The starting design is a nanobody modelled against a putative endolysin protein.

Target: MKHFKLSEFCQSKTAKDHGIDMTPPARVKASLEALVVNVLDPLREAVGKPIAVSSGYRPEKLNELIGGAATSQHSLGQAADINIGGMAPKQVCELIIKLGLPFDQLIMEFGRWTHVSYGPRNRRQVLTAKSVNGRTVYTPGL

Starting design: EVQLVESGGGVVQPGGSLRLSCVASRIIVSRRIMAWYRQTPGNQRDWLATINTEGELFYADSVKGRFTVSRDNAKNTVYLQMNSLRPEDTALYYCRDQDSGYWGQGTLVTVSS

Predicted starting complex, target first:
Amino acid sequence: MKHFKLSEFCQSKTAKDHGIDMTPPARVKASLEALVVNVLDPLREAVGKPIAVSSGYRPEKLNELIGGAATSQHSLGQAADINIGGMAPKQVCELIIKLGLPFDQLIMEFGRWTHVSYGPRNRRQVLTAKSVNGRTVYTPGL
Amino acid sequence: EVQLVESGGGVVQPGGSLRLSCVASRIIVSRRIMAWYRQTPGNQRDWLATINTEGELFYADSVKGRFTVSRDNAKNTVYLQMNSLRPEDTALYYCRDQDSGYWGQGTLVTVSS
């Protein structure tokens, strides 16, 4: 991992407030390293500025507490929610696509951040998440 | 299956230049997102440069201004022009078809003072 520390993916105020252990098991550590090496390090090199990680690994207890899906890739260490200063989330998504970086899911979430995942599948699935009448709706594309 | 063959590596003094070639078969390079990576022993492969299907060029910050990616569609070949080489550029250099994830076998560059 060239530009990131594991700790950046293992931080949560909610977990701290509830005494939830954020220590990644070995399989999650390996998944986070793969996400960084294959996606985030190249992206960081291309933009030449820091990538803010707002969410990375979510232990099962944390994921349940915040209402996350039981099958969330964050719980596997396979996903991160990111922002880059001076870039809209759509621009971050477009750059990841233009670089040809591998990913399983790439989601522009609510116009506010980019969710990117890397794992065994790497479907290169591109989605937009919006709130419609209080429900999350996923549509193909950006 | 995609086949990528890198060549043009060698030994060069600091400040020198080399041009690497990646000859592709079973794909058309102008229809793929093509990239260059490098790897030192015991380390992960580092992304260096991309040329996409529209001819847009992207570079890692560490090589901007020194390295240039290009392609020759008639020869189905992607190039990496490396100028102002430094000892830290010593590595095995790989071409990659970003669409399939297929790698070449690599070509060794040694920058020796």
């Amino acid at each position: 991992m060239k530009h990131f520390k594991l700790s950046e993916f293992c931080q949560s105020k909610t977990a701290k407030d509830h005494g939830i252990d954020m220590t990644p098991p070995a399989r999650v550590k390996a998944s986070l390293e793969a996400l960084v090496v294959n996606v985030l390090d190249p992206l960081r090199e291309a933009v030449g500025k820091p990538i803010a990680v707002s969410s990375g690994y979510r232990p099962e207890k944390l994921n349940e507490l915040i209402g996350g899906a039981a099958t969330s890739q964050h719980s596997l260490g396979q996903a991160a929610d990111i922002n880059i200063g001076g870039m809209a989330p759509k621009q971050v998504c477009e750059l990841i696509i233009k670089l040809g970086l591998p990913f399983d899911q790439l989601i522009m979430e609510f116009g506010r951040w980019t969710h990117v995942s890397y794992g065994p599948r790497n479907r290169r699935q591109v989605l937009t998440a919006k709130s419609v009448n209080g429900r999350t709706v996923y549509t193909p594309g950006l | 299956e995609v086949q990528l063959v890198e060549s043009g590596g060698g030994v060069v003094q600091p400040g020198g230049s080399l041009r690497l070639s990646c000859v592709a078969s079973r794909i058309i390079v102008s229809r793929r997102i093509m990239a260059w990576y490098r790897q030192t022993p015991g380390n992960q492969r580092d992304w260096l440069a991309t040329i996409n299907t529209e001819g847009e060029l992207f570079y890692a910050d560490s090589v901007k201004g020194r390295f240039t990616v290009s392609r020759d569609n008639a020869k189905n070949t992607v190039y990496l022009q490396m100028n102002s080489l430094r000892p830290e550029d010593t590595a095995l250099y790989y071409c990659r078809d970003q669409d399939s994830g297929y790698w070449g076998q690599g070509t060794l560059v040694t920058v020796s003072s």

Structures and effects on binding here are all computed, with none measured. Numbering is sequential along each chain, not by an antibody scheme.

The nanobody sits on helical target residues and adjoining loops. Its framework Trp47 lies against target Pro42, Glu45, Ala46 and Leu99, while its Asp46 forms a salt bridge with target Lys2. Its three CDR loops gather around target Lys98, Leu99 and Gly100.

Each candidate edits the reference, the best nanobody so far, which is initially the starting design.

## Candidate 1

What happens with threonine in place of Ile33, leucine in place of Asn52 and lysine in place of Arg96? Predicted binding is greatly reduced, and no reliable pose emerges. Ile33 in CDR1 rests on target Gly100, whereas the other two only graze the target. Losing that nonpolar contact may matter, but the edits are not separated.

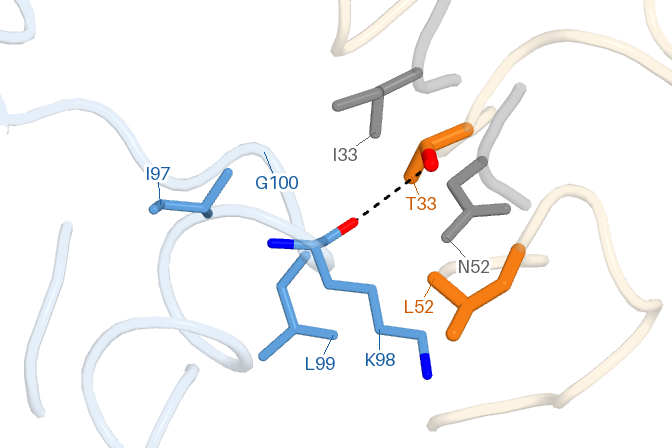
Thr33 and Leu52 near target Ile97 to Gly100, with old side chains gray, new ones orange and target residues blue. The close-ups each come from a single predicted structure, whose polar contacts are dashed; the text follows the consensus of the predictions, so the two can differ.

## Candidate 2

How does alanine in place of Ile33 fare alone? It is predicted to bind far worse, with no dependable pose. Glycine has no side chain, so covering target Gly100 probably takes more reach than alanine offers.

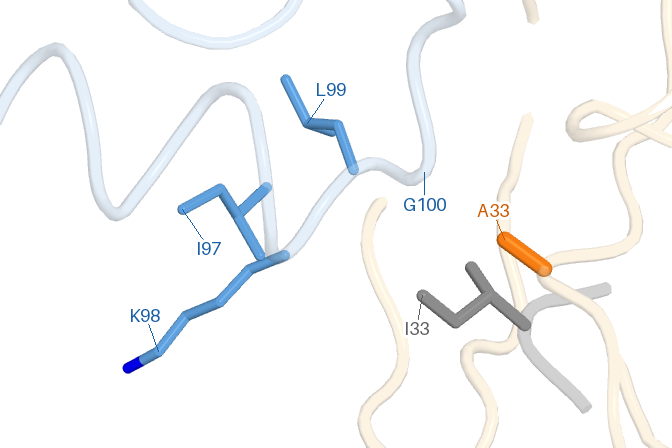
Alanine replacing Ile33, beside target Ile97 to Gly100.

## Candidate 3

And lysine in place of Arg96 alone? Predicted affinity increases, making this the reference. The CDR3 arginine only brushes target Pro102, and lysine keeps the charge without any lasting contact. The contacts leave the gain unexplained.

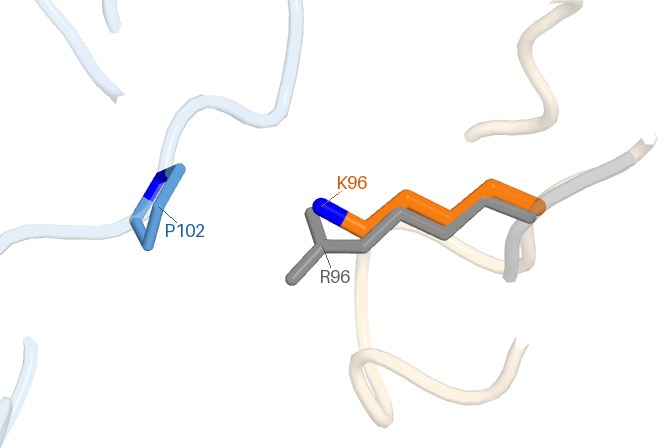
Lysine replacing Arg96, with target Pro102.

## Candidate 4

What comes of valine in place of Ile33, tyrosine in place of Phe58 and isoleucine in place of Asp99? This is a better predicted binder, and all three edits carry forward. Val33 still covers target Gly100, and Tyr58 in CDR2 keeps the ring against target Leu95, Lys98 and Leu99. In CDR3, Ile99 reaches target Gly100 and Arg124, where aspartate had no stable contact. That added packing may help, though this candidate cannot assign credit.

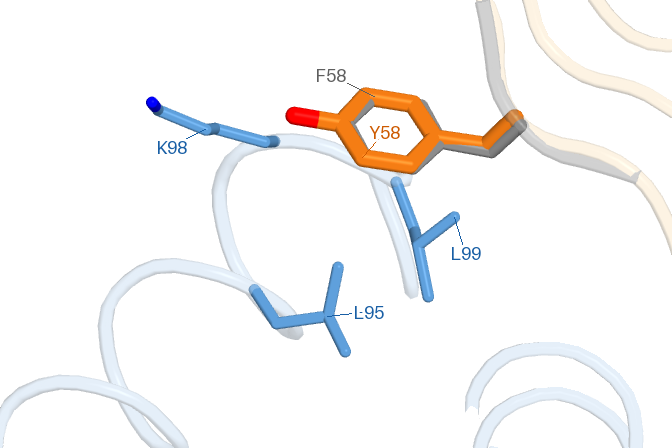
Tyrosine replacing Phe58, against target Leu95, Lys98 and Leu99.

## Candidate 5

What does aspartate in place of Tyr58 do? Predicted affinity falls steeply, and the pose becomes uncertain. Target Leu95, Leu99 and the hydrocarbon stem of Lys98 form a greasy surface, which a short, charged side chain probably covers poorly.

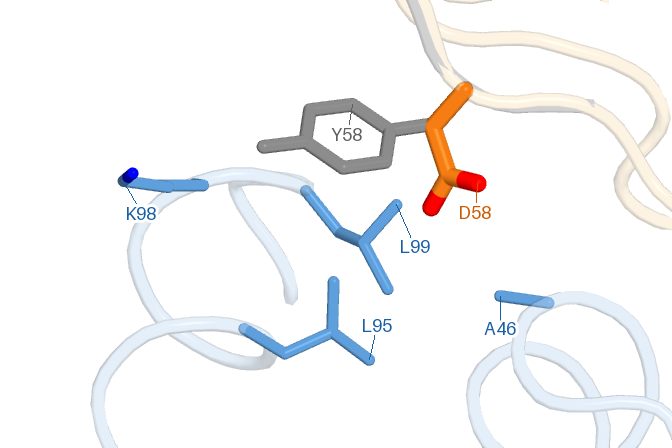
Aspartate replacing Tyr58, laid onto the earlier pose beside target Ala46, Leu95, Lys98 and Leu99.

## Candidate 6

How about glutamine in place of Glu56? Predicted binding is reduced. The CDR2 glutamate lies against target Lys98 and forms a salt bridge with it, while neutral glutamine hardly reaches it. Their sizes are similar, so charge is the likely difference.

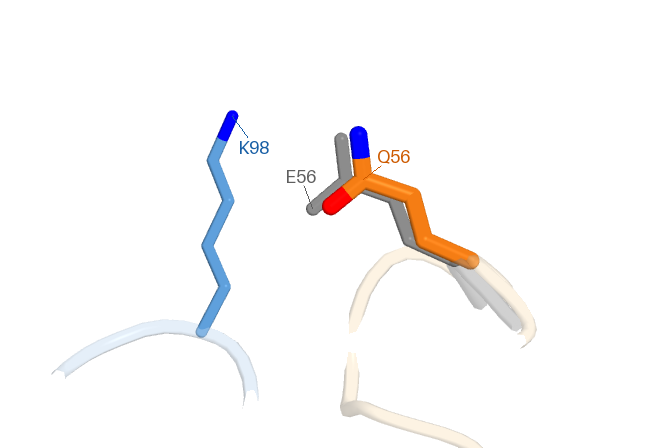
Glutamine replacing Glu56, beside target Lys98.

## Candidate 7

What follows from tyrosine in place of Ile99? The candidate is a poorer predicted binder. Isoleucine's packing on target Gly100 and Arg124 disappears, and tyrosine finds no lasting substitute. A compact, branched side chain may fit here better than a ring.

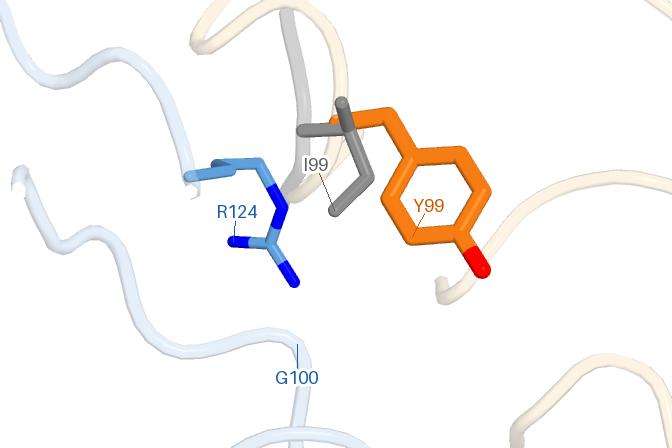
Tyrosine replacing Ile99, with target Gly100 and Arg124.

## Candidate 8

What about alanine in place of Val33, tyrosine in place of Thr50 and valine in place of Tyr59? Predicted binding drops sharply, leaving no trustworthy pose. Alanine repeats the truncation over target Gly100 from candidate 2, which could suffice. In CDR2, a ring may also crowd Thr50's spot on target Leu99, while Tyr59 only skims target Glu45 and Ala46.

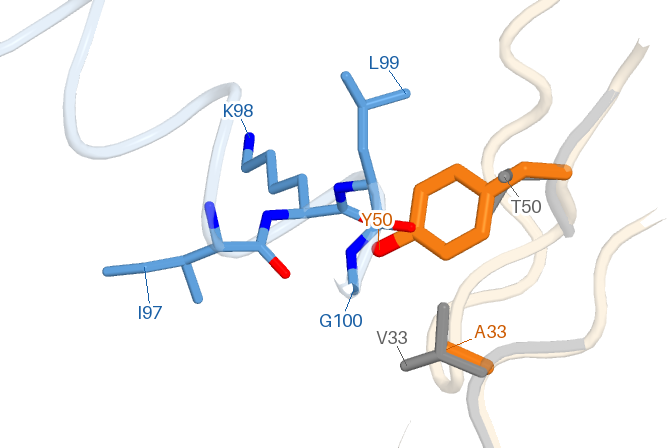
Tyr50 and Ala33, laid onto the earlier pose near target Ile97 to Gly100.

## Candidate 9

Where do glutamine in place of Tyr58, asparagine in place of Tyr59 and leucine in place of Ile99 lead? The nanobody is predicted to bind much worse, in a different pose. Gln58 lies against target Pro102 and Arg124, hydrogen bonding to Arg124 and the backbone of Phe103 and Asn122. Binder Leu99 moves to target Lys2 and Asp41, and Asn59 has no stable partner. The new bonds apparently cannot make up for the original packing.

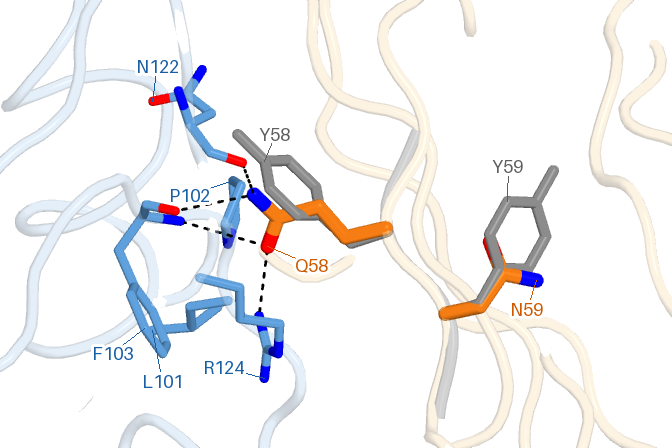
Gln58 and Asn59 with target Leu101, Pro102, Phe103, Asn122 and Arg124, the old binder laid onto the new pose.

## Candidate 10

What results from isoleucine in place of Val29, aspartate in place of Glu54 and phenylalanine in place of Gln98? Predicted affinity decreases greatly, and no pose is convincing. Of the replaced residues, only Gln98 in CDR3 steadily engages the target, touching Gly100 and hydrogen bonding to the Leu99 backbone. Phenylalanine's ring cannot form that bond, making it the likeliest cause, though an unproven one.

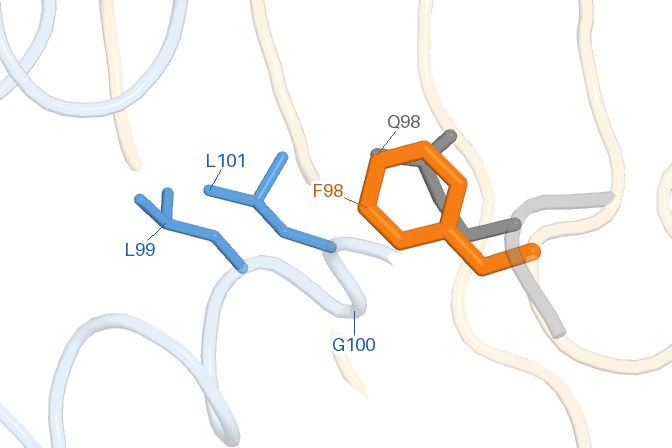
Phenylalanine replacing Gln98, laid onto the earlier pose beside target Leu99, Gly100 and Leu101.

## Candidate 11

How do tyrosine in place of Val33, asparagine in place of Thr50 and asparagine in place of Gln98 fare? They give a far poorer predicted binder without a reliable pose. All three positions meet target Leu99 or Gly100. Tyrosine may be too bulky, Asn50 too polar or Asn98 too short for the backbone bond.

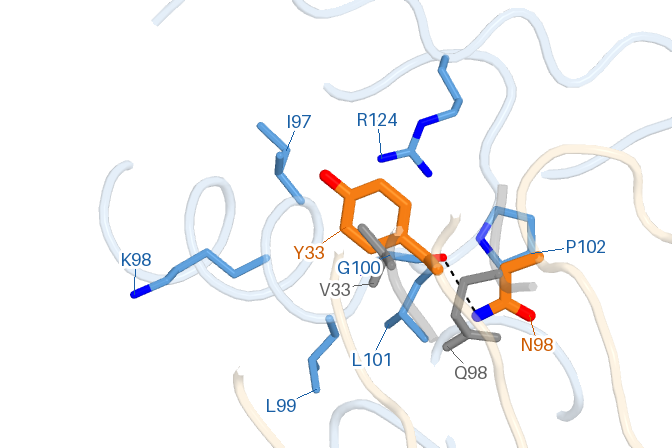
Tyr33 and Asn98 near target Ile97 to Pro102 and Arg124.

## Candidate 12

What does phenylalanine in place of Tyr58 change? Predicted binding is essentially unchanged, and Tyr58 stays. Both rings lie on target Leu95, Lys98 and Leu99, so the hydroxyl seems dispensable.

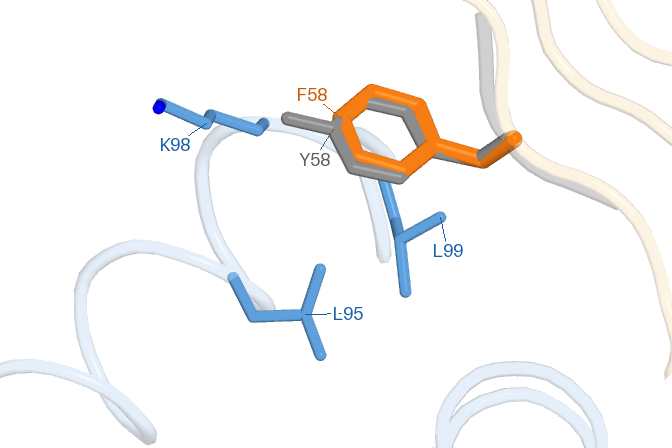
Phenylalanine replacing Tyr58, against target Leu95, Lys98 and Leu99.

## Candidate 13

What happens with isoleucine in place of Thr50, histidine in place of Tyr59 and phenylalanine in place of Ile99? Predicted binding is much reduced. Ile50 still meets target Leu99, and His59 still skims target Glu45 and Ala46. Phe99 loses target Gly100 and Arg124, as tyrosine did, which may explain part of the drop.

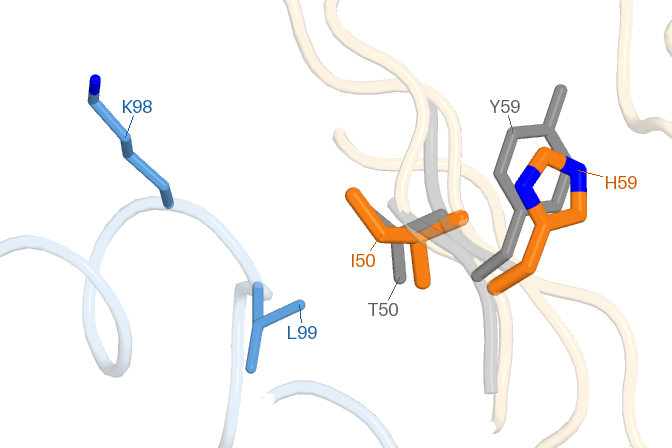
Ile50 and His59, with target Lys98 and Leu99.

## Candidate 14

And glycine in place of Asn52? The candidate is predicted to bind worse. This CDR2 position loses its faint touch on target Lys98, while Val33 stops packing on target Gly100 and Glu56 on target Lys98. Hydrogen bonds appear from binder Thr50 and Ser62 to target Leu99 and Glu45, respectively. Glycine's flexibility may loosen the loop and its neighbours.

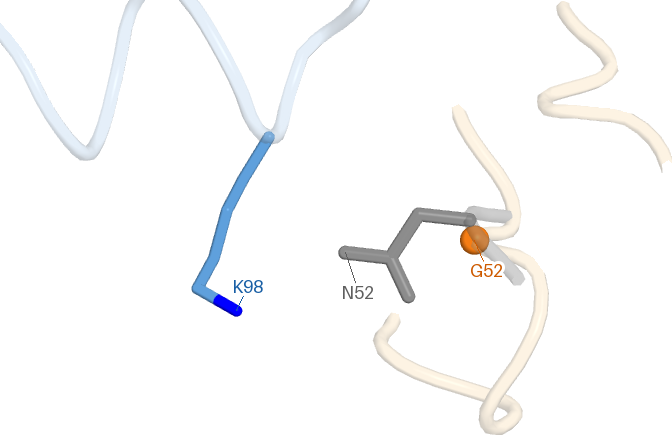
Glycine replacing Asn52, near target Lys98.

## Candidate 15

What is the effect of aspartate in place of Ile99? Predicted affinity decreases sharply. Packing on target Gly100 and Arg124 vanishes, and aspartate forms no salt bridge with that arginine. Small gains at binder Gln44 and Thr50 do not compensate. This reversal suggests that Ile99 contributes much of candidate 4's improvement.

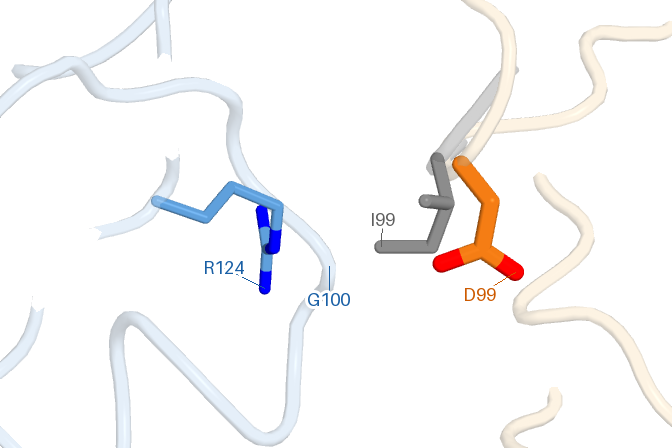
Aspartate replacing Ile99, with target Gly100 and Arg124.

## Candidate 16

What about leucine in place of Val33, serine in place of Asn52 and methionine in place of Tyr59? This is a poorer predicted binder. Leu33 only grazes target Ile97, Lys98 and Gly100, Ser52 loses target Lys98, and Met59 remains peripheral. Binder Thr50 and Ser62 gain hydrogen bonds, but Gln44 loses its bonds to target Met1 and Asp41, and Glu56 its packing on target Lys98. The losses seem to dominate, with no single edit identifiable as the cause.

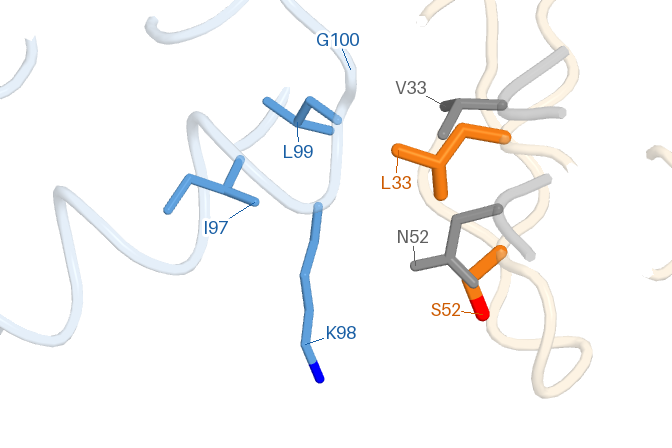
Leu33 and Ser52 near target Ile97 to Gly100.

## Candidate 17

How does histidine in place of Tyr59 fare alone? Predicted binding is improved, and this becomes the reference. Like tyrosine, histidine only skims target Glu45 and Ala46, but framework Ser62 gains hydrogen bonds to target Glu45. The benefit may be indirect, although such bonds also appear in candidates 14 and 16 and cannot ensure a gain.

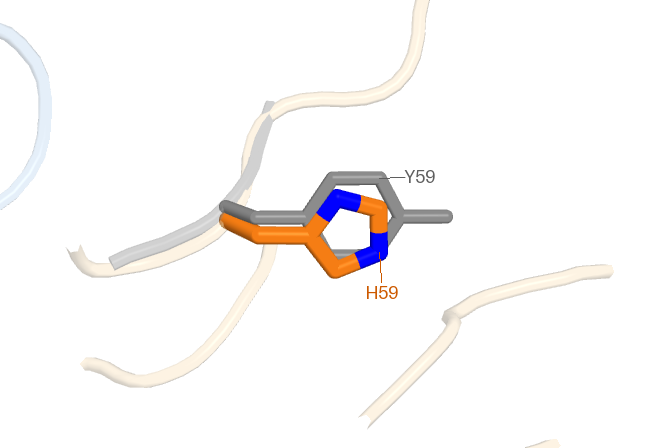
Histidine replacing Tyr59, with no target residue close enough to be drawn.

## Candidate 18

What comes of phenylalanine in place of Thr50, glutamate in place of Asn52 and leucine in place of Tyr58? The result is a much poorer predicted binder with no dependable pose. Phe50 cannot reproduce threonine's hydrogen bond to the target Leu99 backbone, Leu58 removes the ring from the greasy patch, and Glu52 adds charge near target Lys98. Any of these could contribute.

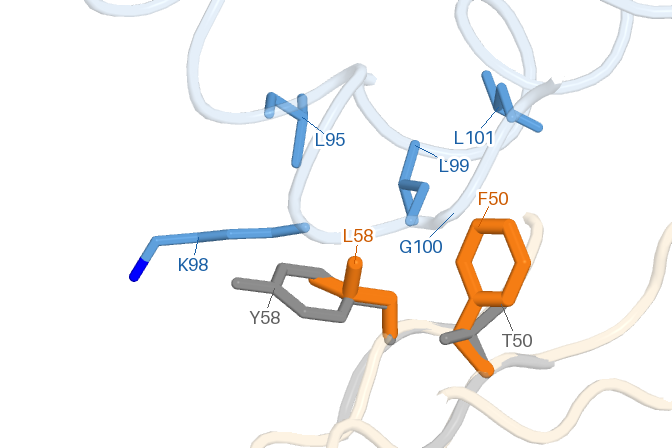
Leu58 and Phe50, laid onto the earlier pose near target Leu95 and Lys98 to Leu101.

## The resulting design

The best design is candidate 17, which carries Val33, Tyr58, His59, Lys96 and Ile99. It is predicted to bind far better than the start, with a confidently modelled interface.

Final design: EVQLVESGGGVVQPGGSLRLSCVASRIIVSRRVMAWYRQTPGNQRDWLATINTEGELYHADSVKGRFTVSRDNAKNTVYLQMNSLRPEDTALYYCKDQISGYWGQGTLVTVSS

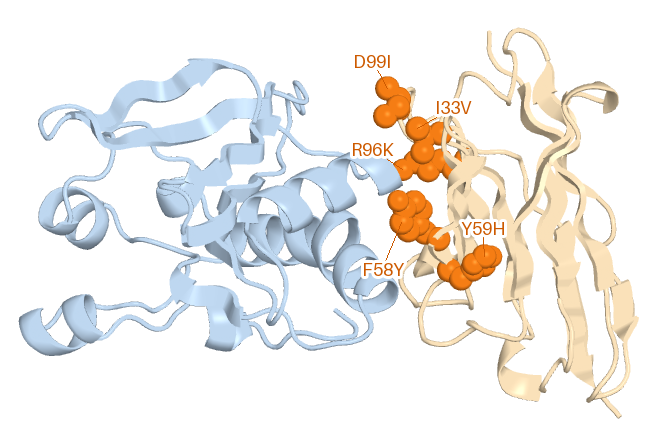
The final complex, with the target pale blue, the binder pale orange and side chains that differ from the start as orange spheres.

The predictions favor nonpolar cover for the target's Leu95, Lys98, Leu99 and Gly100 region: either tyrosine or phenylalanine at binder position 58, and valine or isoleucine at 33. They also favor Ile99 against target Arg124, an acidic Glu56 opposite target Lys98, and Asn52, His59 and Lys96 at the margins.

Binder Thr50 and Gln98, which hydrogen bond to the target Leu99 backbone, look worth keeping, though neither is edited alone. Framework Gln44, Asp46, Trp47 and Ala60 to Ser62 hold the remaining interface and go untested.

The predictions argue against alanine at binder position 33, glycine at 52, loss of charge at 56, aspartate at 58 or 99, and aromatic rings at 99.